The target is ribonuclease P protein component 4, from Archaea.

Its sequence is: MVKVSIKTARQQTAKSRIKTLFEEAEKRQQYAKRYITLARKIAQKNNVRIPLELRRRFCKNCNAYLIPGKNCRIRTYKQKVIIRCLECHTIKRIPVKKR

The starting nanobody, numbered sequentially along its chain, is: QVQLQESGGGLVQAGGSLRLSCAASERIDDYYAMGWFRQGPGKEREFAAAIDWILYMTYYADSVKGRFTISRDNDKNTVYLQMNSLKPDDTAVYYCAASSSYGWDRLGREDFYDYWGQGTQVTVSS

Predicted structure:
């Protein structure tokens, strides 16, 4: 048997499943919390880090899939972008570097 | 000041594909958004695609949705526009642009962008 690590194969499968769940969360927003919750469980179970691009797209507190103007408010303050989840009111602060 | 340089344009037959590149002189994660605009013969410059660096949301003009894909490679300071299923109507000079301001609802507006490349010609023959 050619040894692709069983761990590596599981992690690749987990990454693909996570990506699919985020795509479904965007398409089917009424189920988005369910998909995000499952994606986070898959990541934890398989010791896979959700990429930054996807980590920015959900509220870590309530698993809401963030859609500006709908369920989150975004504004800038002192070289930071402030994201407020309107479903649970958690605030995330993202520093933006000066040019 | 960031400098933007497009490449990858050229002549292609209808139905074909091209990938445009936009190399930035500074790290592109220092900017809130980058986008692609195009100007066809005798037309106003129009929005094609954009991506923001805050939520990594992608936006497309209706005329290119499903055919064009914007992406980035932060290690190479480069934004890409993958153009598939090209049509003669896609013939245009394609411009890369960057904004140092945040505005998730303004990414399709030409006046939102502060920095522009020189453009690269894409010609799609029938």
């Amino acid at each position: 048997m050619v040894k692709v690590s069983i761990k590596t194969a599981r992690q690749q499968t987990a990454k693909s499943r996570i990506k699919t769940l985020f795509e479904e969360a965007e398409k089917r927003q009424q189920y988005a919390k369910r998909y995000i919750t499952l994606a986070r469980k898959i990541a934890q179970k398989n010791n896979v880090r959700i990429p930054l691009e996807l980590r920015r797209r959900f509220c870590k507190n309530c698993n809401a899939y963030l859609i500006p103007g709908k369920n989150c408010r975004i504004r800038t303050y002192k070289q930071k972008v402030i994201i407020r989840c309107l479903e649970c009111h958690t605030i995330k602060r993202i520093p933006v570097k000066k040019r | 000041q960031v400098q933007l340089q497009e490449s990858g344009g050229g002549l292609v037959q209808a139905g074909g594909s091209l990938r445009l590149s936009c190399a930035a002189s500074e790290r592109i994660d220092d900017y809130y958004a980058m986008g692609w605009f195009r100007q066809g013969p005798g037309k106003e410059r129009e929005f094609a695609a954009a991506i923001d660096w805050i939520l990594y949301m992608t936006y497309y003009a209706d005329s290119v949705k499903g055919r064009f894909t914007i992406s980035r490679d932060n290690d190479k300071n480069t934004v890409y526009l993958q153009m598939n299923s090209l049509k003669p109507d896609d013939t245009a000079v394609y411009y890369c642009a960057a904004s140092s301001s945040y505005g998730w609802d303004r990414l399709g507006r030409e006046d939102f962008y502060d920095y522009w490349g020189q453009g690269t010609q894409v010609t799609v023959s029938s």

Every structure and every change in binding described here is a computed prediction, and none has been measured.

We begin with Y32L/I54V/M57Y. In the nanobody's CDR1, Y32 rests against target V96. In CDR2, I54 touches target V81 and I94, while M57 lies against target R57 and P68. The variant is a better predicted binder and becomes the incumbent, the design to beat. L32 now meets target V81, and V54 nestles among I74, V81 and I83, keeping its backbone hydrogen bond to R56. Y57 adds a hydrogen bond to the backbone of target L66, and binder L55 and Y56 gain backbone bonds to target R57. CDR2 seems better seated, though no single edit can claim the credit.

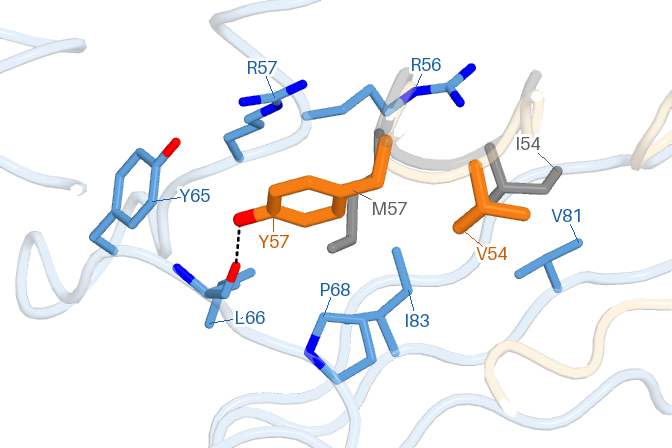
I54V and M57Y near target R56, R57, L66, P68, V81 and I83, with old side chains gray, new ones orange and target residues blue. Dashes in these pictures mark polar contacts in a single prediction; the description keeps to bonds found in a majority of the models.

L32F/V54Y/Y57W enlarges those same residues, which touch target V81, the I74/V81/I83 patch and L66/P68, respectively. This is predicted to be severely damaging. The pose shifts: F32 loses steady contact, Y54 moves to target V96 and K97, and W57 reaches into the patch it vacates. Binder W53 and L55 lose backbone hydrogen bonds, so the added bulk probably unseats the loop.

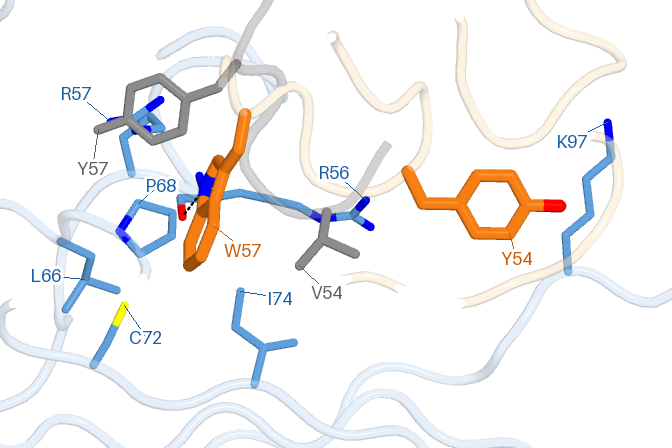
Y57W and V54Y with target R56, R57, L66, P68, I74 and K97.

Next comes L55N/Y56R/Y102S. Binder L55 touches target R56, P68 and I74, Y56 lies along target L52, E53 and R56, and Y102, in CDR3, meets target I74. The result is a far poorer predicted binder, with no reliable placement on the target. Plausibly, the polar replacements give up too much hydrophobic contact.

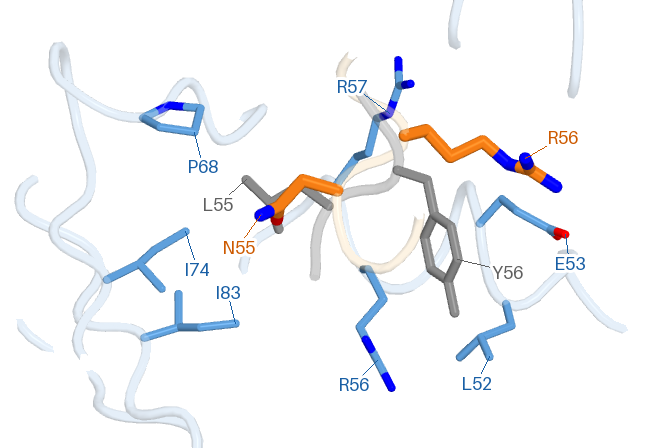
L55N and Y56R, overlaid on the incumbent's pose, near target L52, E53, R56, P68 and I74.

D30S/Y56F/W104Y changes a residue that grazes target K97, the tyrosine beside target L52, E53 and R56, and a CDR3 tryptophan covering target P68 and G69. The edits are predicted to be tolerated, with no real gain, and the incumbent stays. F56 and Y104 keep their predecessors' contacts, and S30 remains peripheral. Apparently position 56 can do without its hydroxyl, and 104 with a smaller ring.

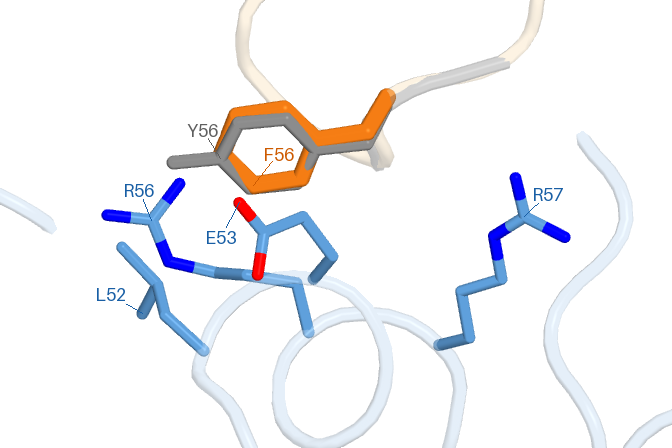
Y56F beside target L52, E53, R56 and R57.

In L55F/Y57N/Y102R, the outgoing leucine touches target R56, P68 and I74, Y57 bonds to target L66, and Y102 contacts target I74. By the score, the variant is greatly inferior. It has no dependable pose to inspect, but losing both tyrosine rings while enlarging position 55 may be too much disruption.

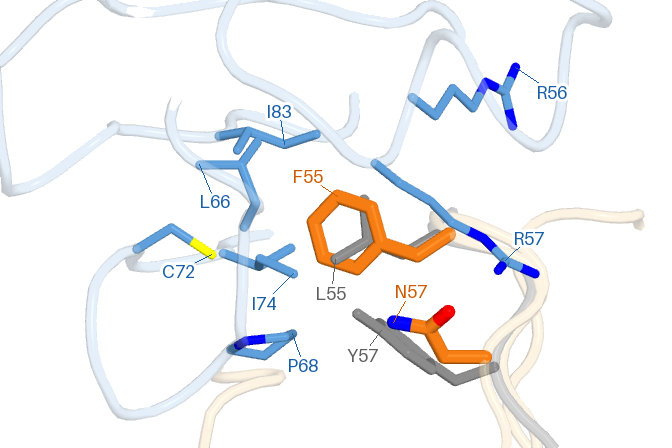
L55F and Y57N among target R56, R57, L66, P68 and I74.

Now consider E26D/V54L/W104F. Binder E26 has no steady partner, V54 occupies the target's hydrophobic patch, and W104 covers target P68 and G69. These modest edits are predicted to destabilize the complex greatly. The new residues preserve the old contacts, yet binder L55 loses target I74, and framework R72 loses its salt bridge to target E53. Leucine may nudge the loop out of position, although the contacts hardly explain so large a drop.

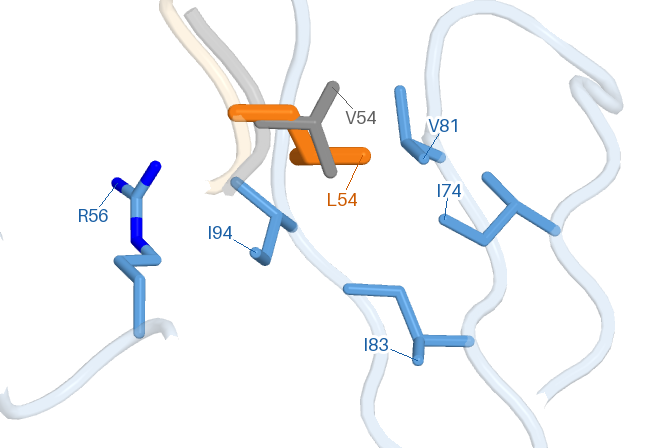
V54L with target R56, I74, V81, I83 and I94.

V54W/Y56F/Y102S replaces the valine against target I74, V81 and I83, the tyrosine along target E53 and R56, and the tyrosine on target I74. It is predicted to be very harmful, and no trustworthy pose emerges. Since Y56F was tolerated earlier, suspicion falls on the bulk at 54 or the missing ring at 102.

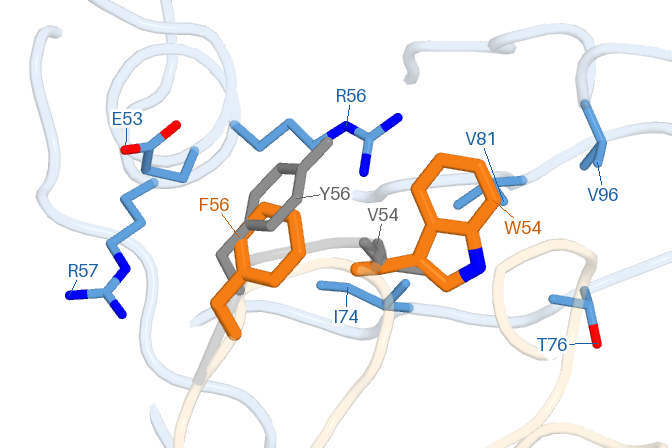
V54W and Y56F near target E53, R56, I74, V81 and V96.

A33F/Y56F/G103D pairs that same edit beside target L52, E53 and R56 with changes at binder A33 and G103, neither in steady contact. The set is predicted to be harmless but no improvement, so we leave it behind. F56 again keeps the tyrosine's contacts, while F33 and D103 find no partners, which likely explains the tie.

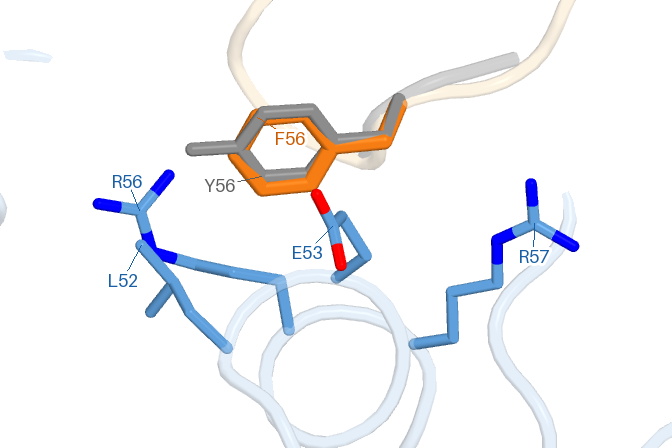
Y56F against target L52, E53, R56 and R57.

With L32E/V54Y/L55A, we alter the aliphatic residues that together touch target V81, I83, I74 and P68. This variant is a much poorer predicted binder and cannot be placed with confidence. A charge beside a valine, crowding at 54 and a gap at 55 could each contribute.

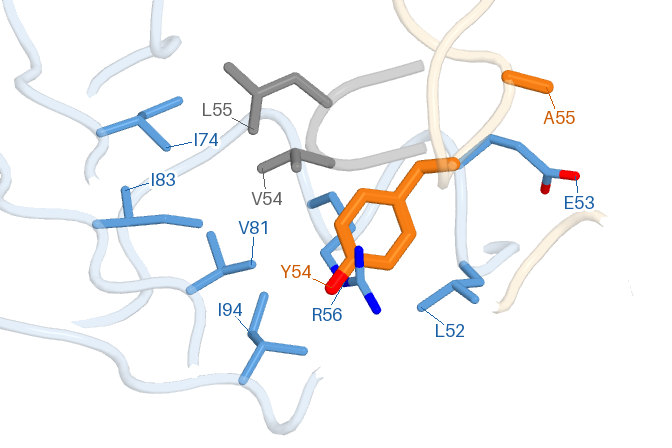
V54Y and L55A, overlaid on the incumbent's pose, near target R56, I74, V81 and I83.

D30Q/L55D/Y56N changes the light contact with target K97, the leucine on target P68 and I74, and the ring along target L52, E53 and R56. The edits are predicted to be highly damaging, leaving the pose uncertain. Nearby arginines might seem to invite an aspartate, but this surface appears to need nonpolar cover more.

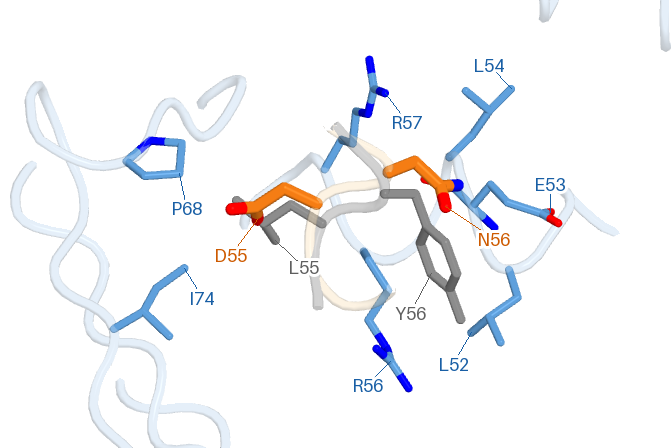
L55D and Y56N, overlaid on the incumbent's pose, beside target E53, R56, R57, P68 and I74.

L55Y/Y56W/Y57H rewrites consecutive CDR2 residues that span the target from L52 and E53 across to P68 and I74. The variant is far inferior by the score, and again no convincing pose appears. Rings alone are evidently not enough; their size and hydrogen bonding probably matter too.

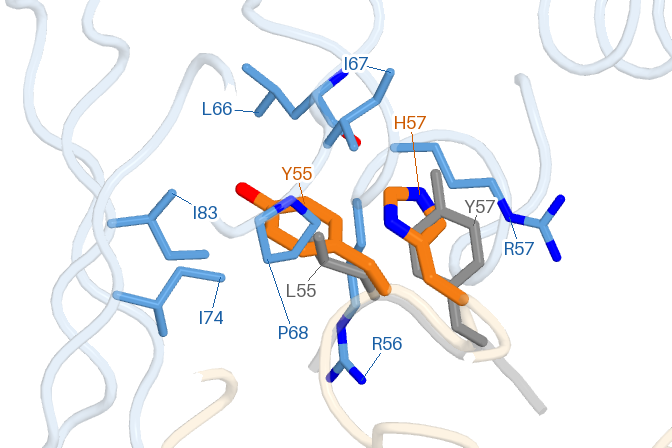
L55Y and Y57H with target R56, R57, L66, P68 and I74.

We turn to E26W/D30S/S100R. Binder E26 and S100 have no steady contacts, and D30 only brushes target K97. This combination is predicted to be advantageous and becomes the incumbent. W26 lies against target R99, S30 settles on K97, and R100 lightly touches Q79, V96, K97 and R99. Binder D29 gains a salt bridge to target K97, and L55 reaches target L66. A closer hold on the target's C-terminal tail may be the benefit, though the edits' shares are unknown.

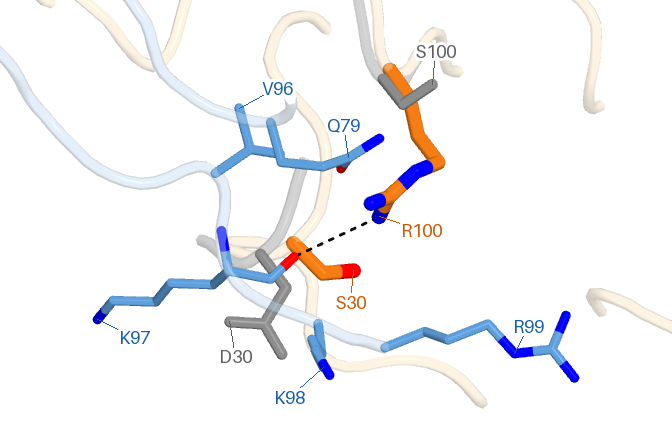
D30S and S100R near target Q79, V96, K97, K98 and R99.

D29N/Y56F/Y57E edits the aspartate in that salt bridge, the tyrosine along target E53 and R56, and the tyrosine bonded to target L66. It is predicted to destabilize the complex severely, and the binder finds no assured position. Given the earlier tolerance of Y56F, the lost charge at 29 or the lost ring at 57 is the likelier cause.

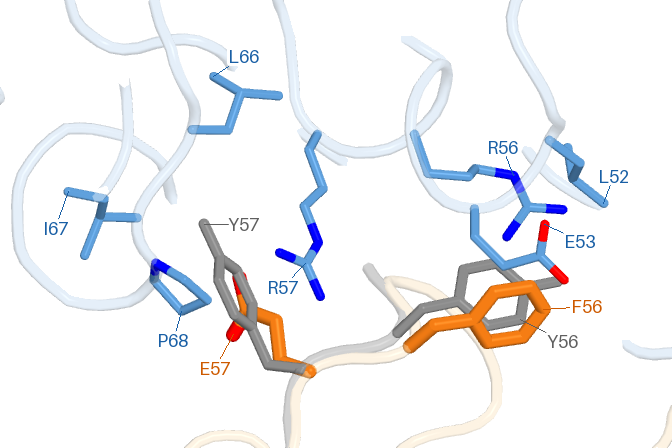
Y56F and Y57E, overlaid on the incumbent's pose, beside target E53, R56, R57, L66 and P68.

W26E/W53L/W104Y replaces tryptophans that touch target R99, bond through the backbone to target R56, and cover target P68 and G69, respectively. By the score it is neither superior nor inferior, and the incumbent stands. E26 still meets target R99, Y104 keeps its contacts, and L53 only skims target R56. None of these tryptophans seems indispensable.

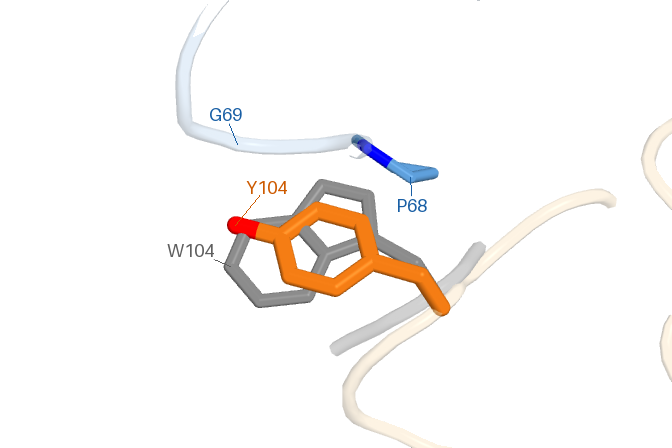
W104Y over target P68 and G69.

In R27W/Y57F/W104M, binder R27 starts near the like charge of target K97, Y57 bonds to target L66, and W104 covers target P68 and G69. The edits are predicted to be strongly harmful. W27 reaches target R99, but F57 loses both the L66 bond and contact with target R57, and M104 retains only P68. The missing hydroxyl at 57 and ring at 104 may outweigh any relief from charge repulsion.

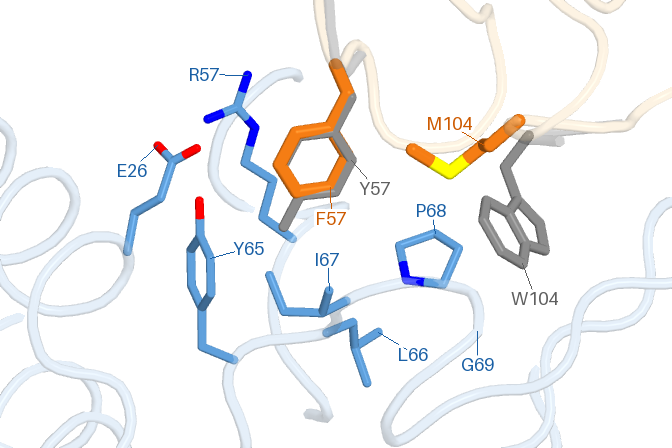
Y57F and W104M with target R57, Y65, L66, P68 and G69.

S101D/W104Y/E110A stays within CDR3, where S101 and E110 lack steady contacts and W104 rests on target P68 and G69. It is predicted to stabilize the complex, and we carry it forward. D101 makes a hydrogen bond to target T76, Y104 preserves the old contacts, and A110 has no steady partner. Because W104Y appeared in variants that only tied, the new bond is an appealing explanation, although E110A cannot be excluded.

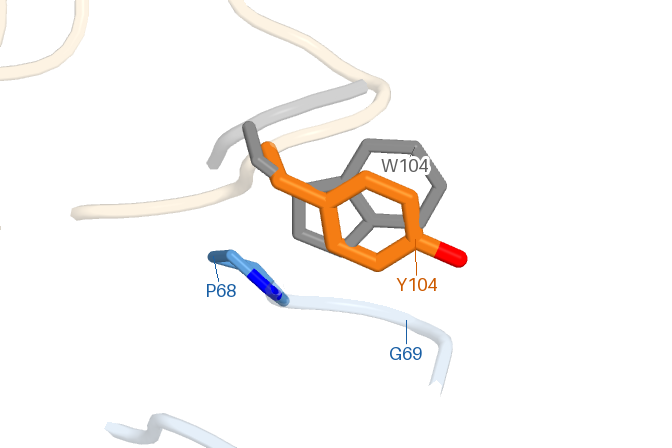
W104Y beside target P68 and G69.

Next is S30N/L55F/R100H. Binder S30 touches target K97, R100 now bonds to that lysine's backbone, and L55 contacts target R56, L66, P68 and I74. The variant is a poorer predicted binder. F55 extends its reach to target I83, but neighboring V54 loses target I74. Meanwhile H100 loses its hold and N30 only grazes the tail. The larger ring may displace its neighbor, so wider contact need not mean better fit.

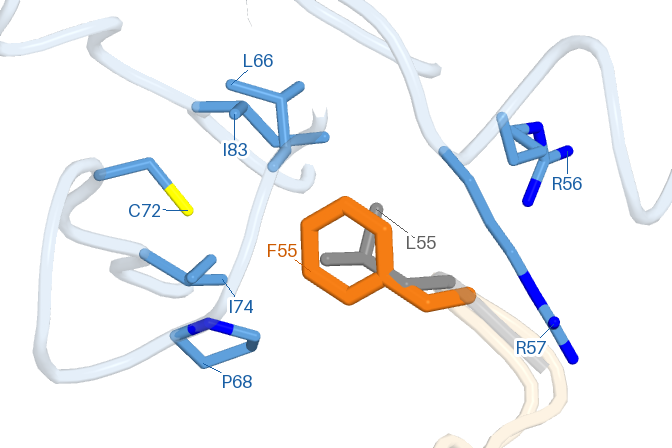
L55F among target R56, R57, L66, P68, I74 and I83.

V54I/Y56H/Y57R changes the valine in the target's hydrophobic patch, the ring on target L52, E53 and R56, and the ring on target R57 and P68. This is predicted to be very damaging. I54 keeps the valine's contacts, but H56 loses target L52, and the binder's new R57 trades the tyrosine's contacts for a salt bridge to target E26. Binder R72 and R100 also lose their bonds. The new charge pair seems poor compensation.

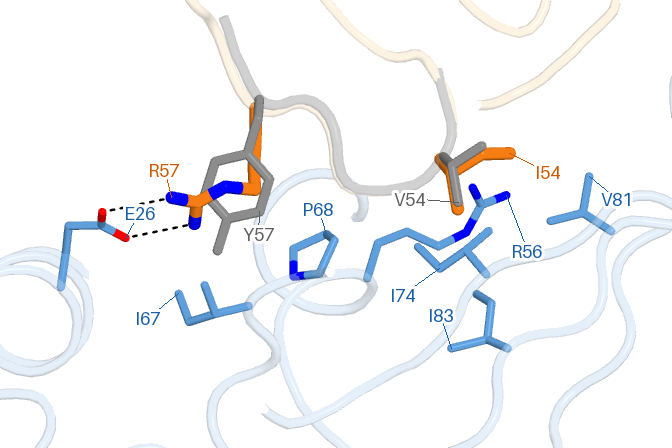
V54I and Y57R near target E26, R56, P68, I74, V81 and I83.

R27Y/Y56E/Y57L replaces the arginine near target K97 and the CDR2 tyrosines on target E53 and P68. The score finds it vastly inferior, and it has no credible pose. Both CDR2 rings are gone, and a glutamate at 56 may be repelled by target E53.

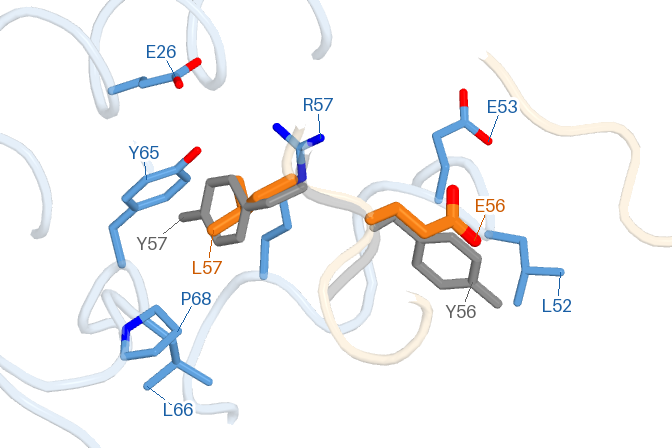
Y57L and Y56E with target L52, E53, R57, L66 and P68.

The best design overall therefore combines Y32L/I54V/M57Y, E26W/D30S/S100R and S101D/W104Y/E110A. It is a far better predicted binder than the starting nanobody, with a confidently modelled interface.

Its sequence is: QVQLQESGGGLVQAGGSLRLSCAASWRIDSYLAMGWFRQGPGKEREFAAAIDWVLYYTYYADSVKGRFTISRDNDKNTVYLQMNSLKPDDTAVYYCAASRDYGYDRLGRADFYDYWGQGTQVTVSS

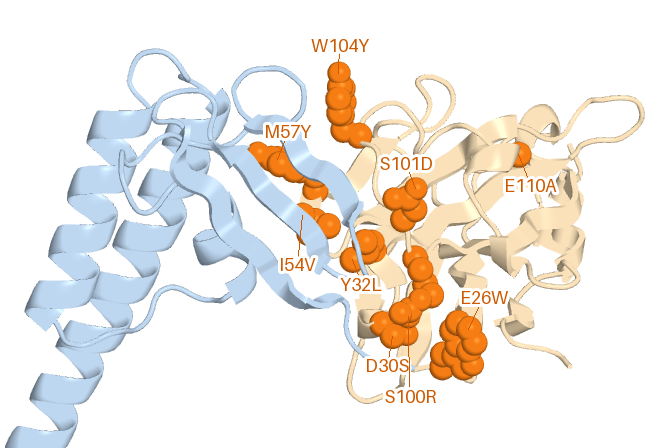
The whole final complex, with the target pale blue, the binder pale orange and side chains that differ from the start as orange spheres.

So what does this target want? The predictions favor a closely fitted CDR2, bonded through its backbone to target R56 and R57. That means a compact valine at binder position 54 for target I74, V81 and I83, leucine at 55, tyrosine or phenylalanine at 56, and tyrosine at 57 to cover target P68 and bond to L66.

Around that core, they favor L32 on target V81 and V96, Y102 on I74, and an aromatic ring at 104 over P68 and G69. Polar support comes from binder R72 to target E53, D101 to T76, and D29 and R100 to K97. With the caution that edits always came in groups, the predictions argue against added bulk at 54 or 55, small or polar residues at 55, charges at 56 or 57, and giving up the tyrosine at 57.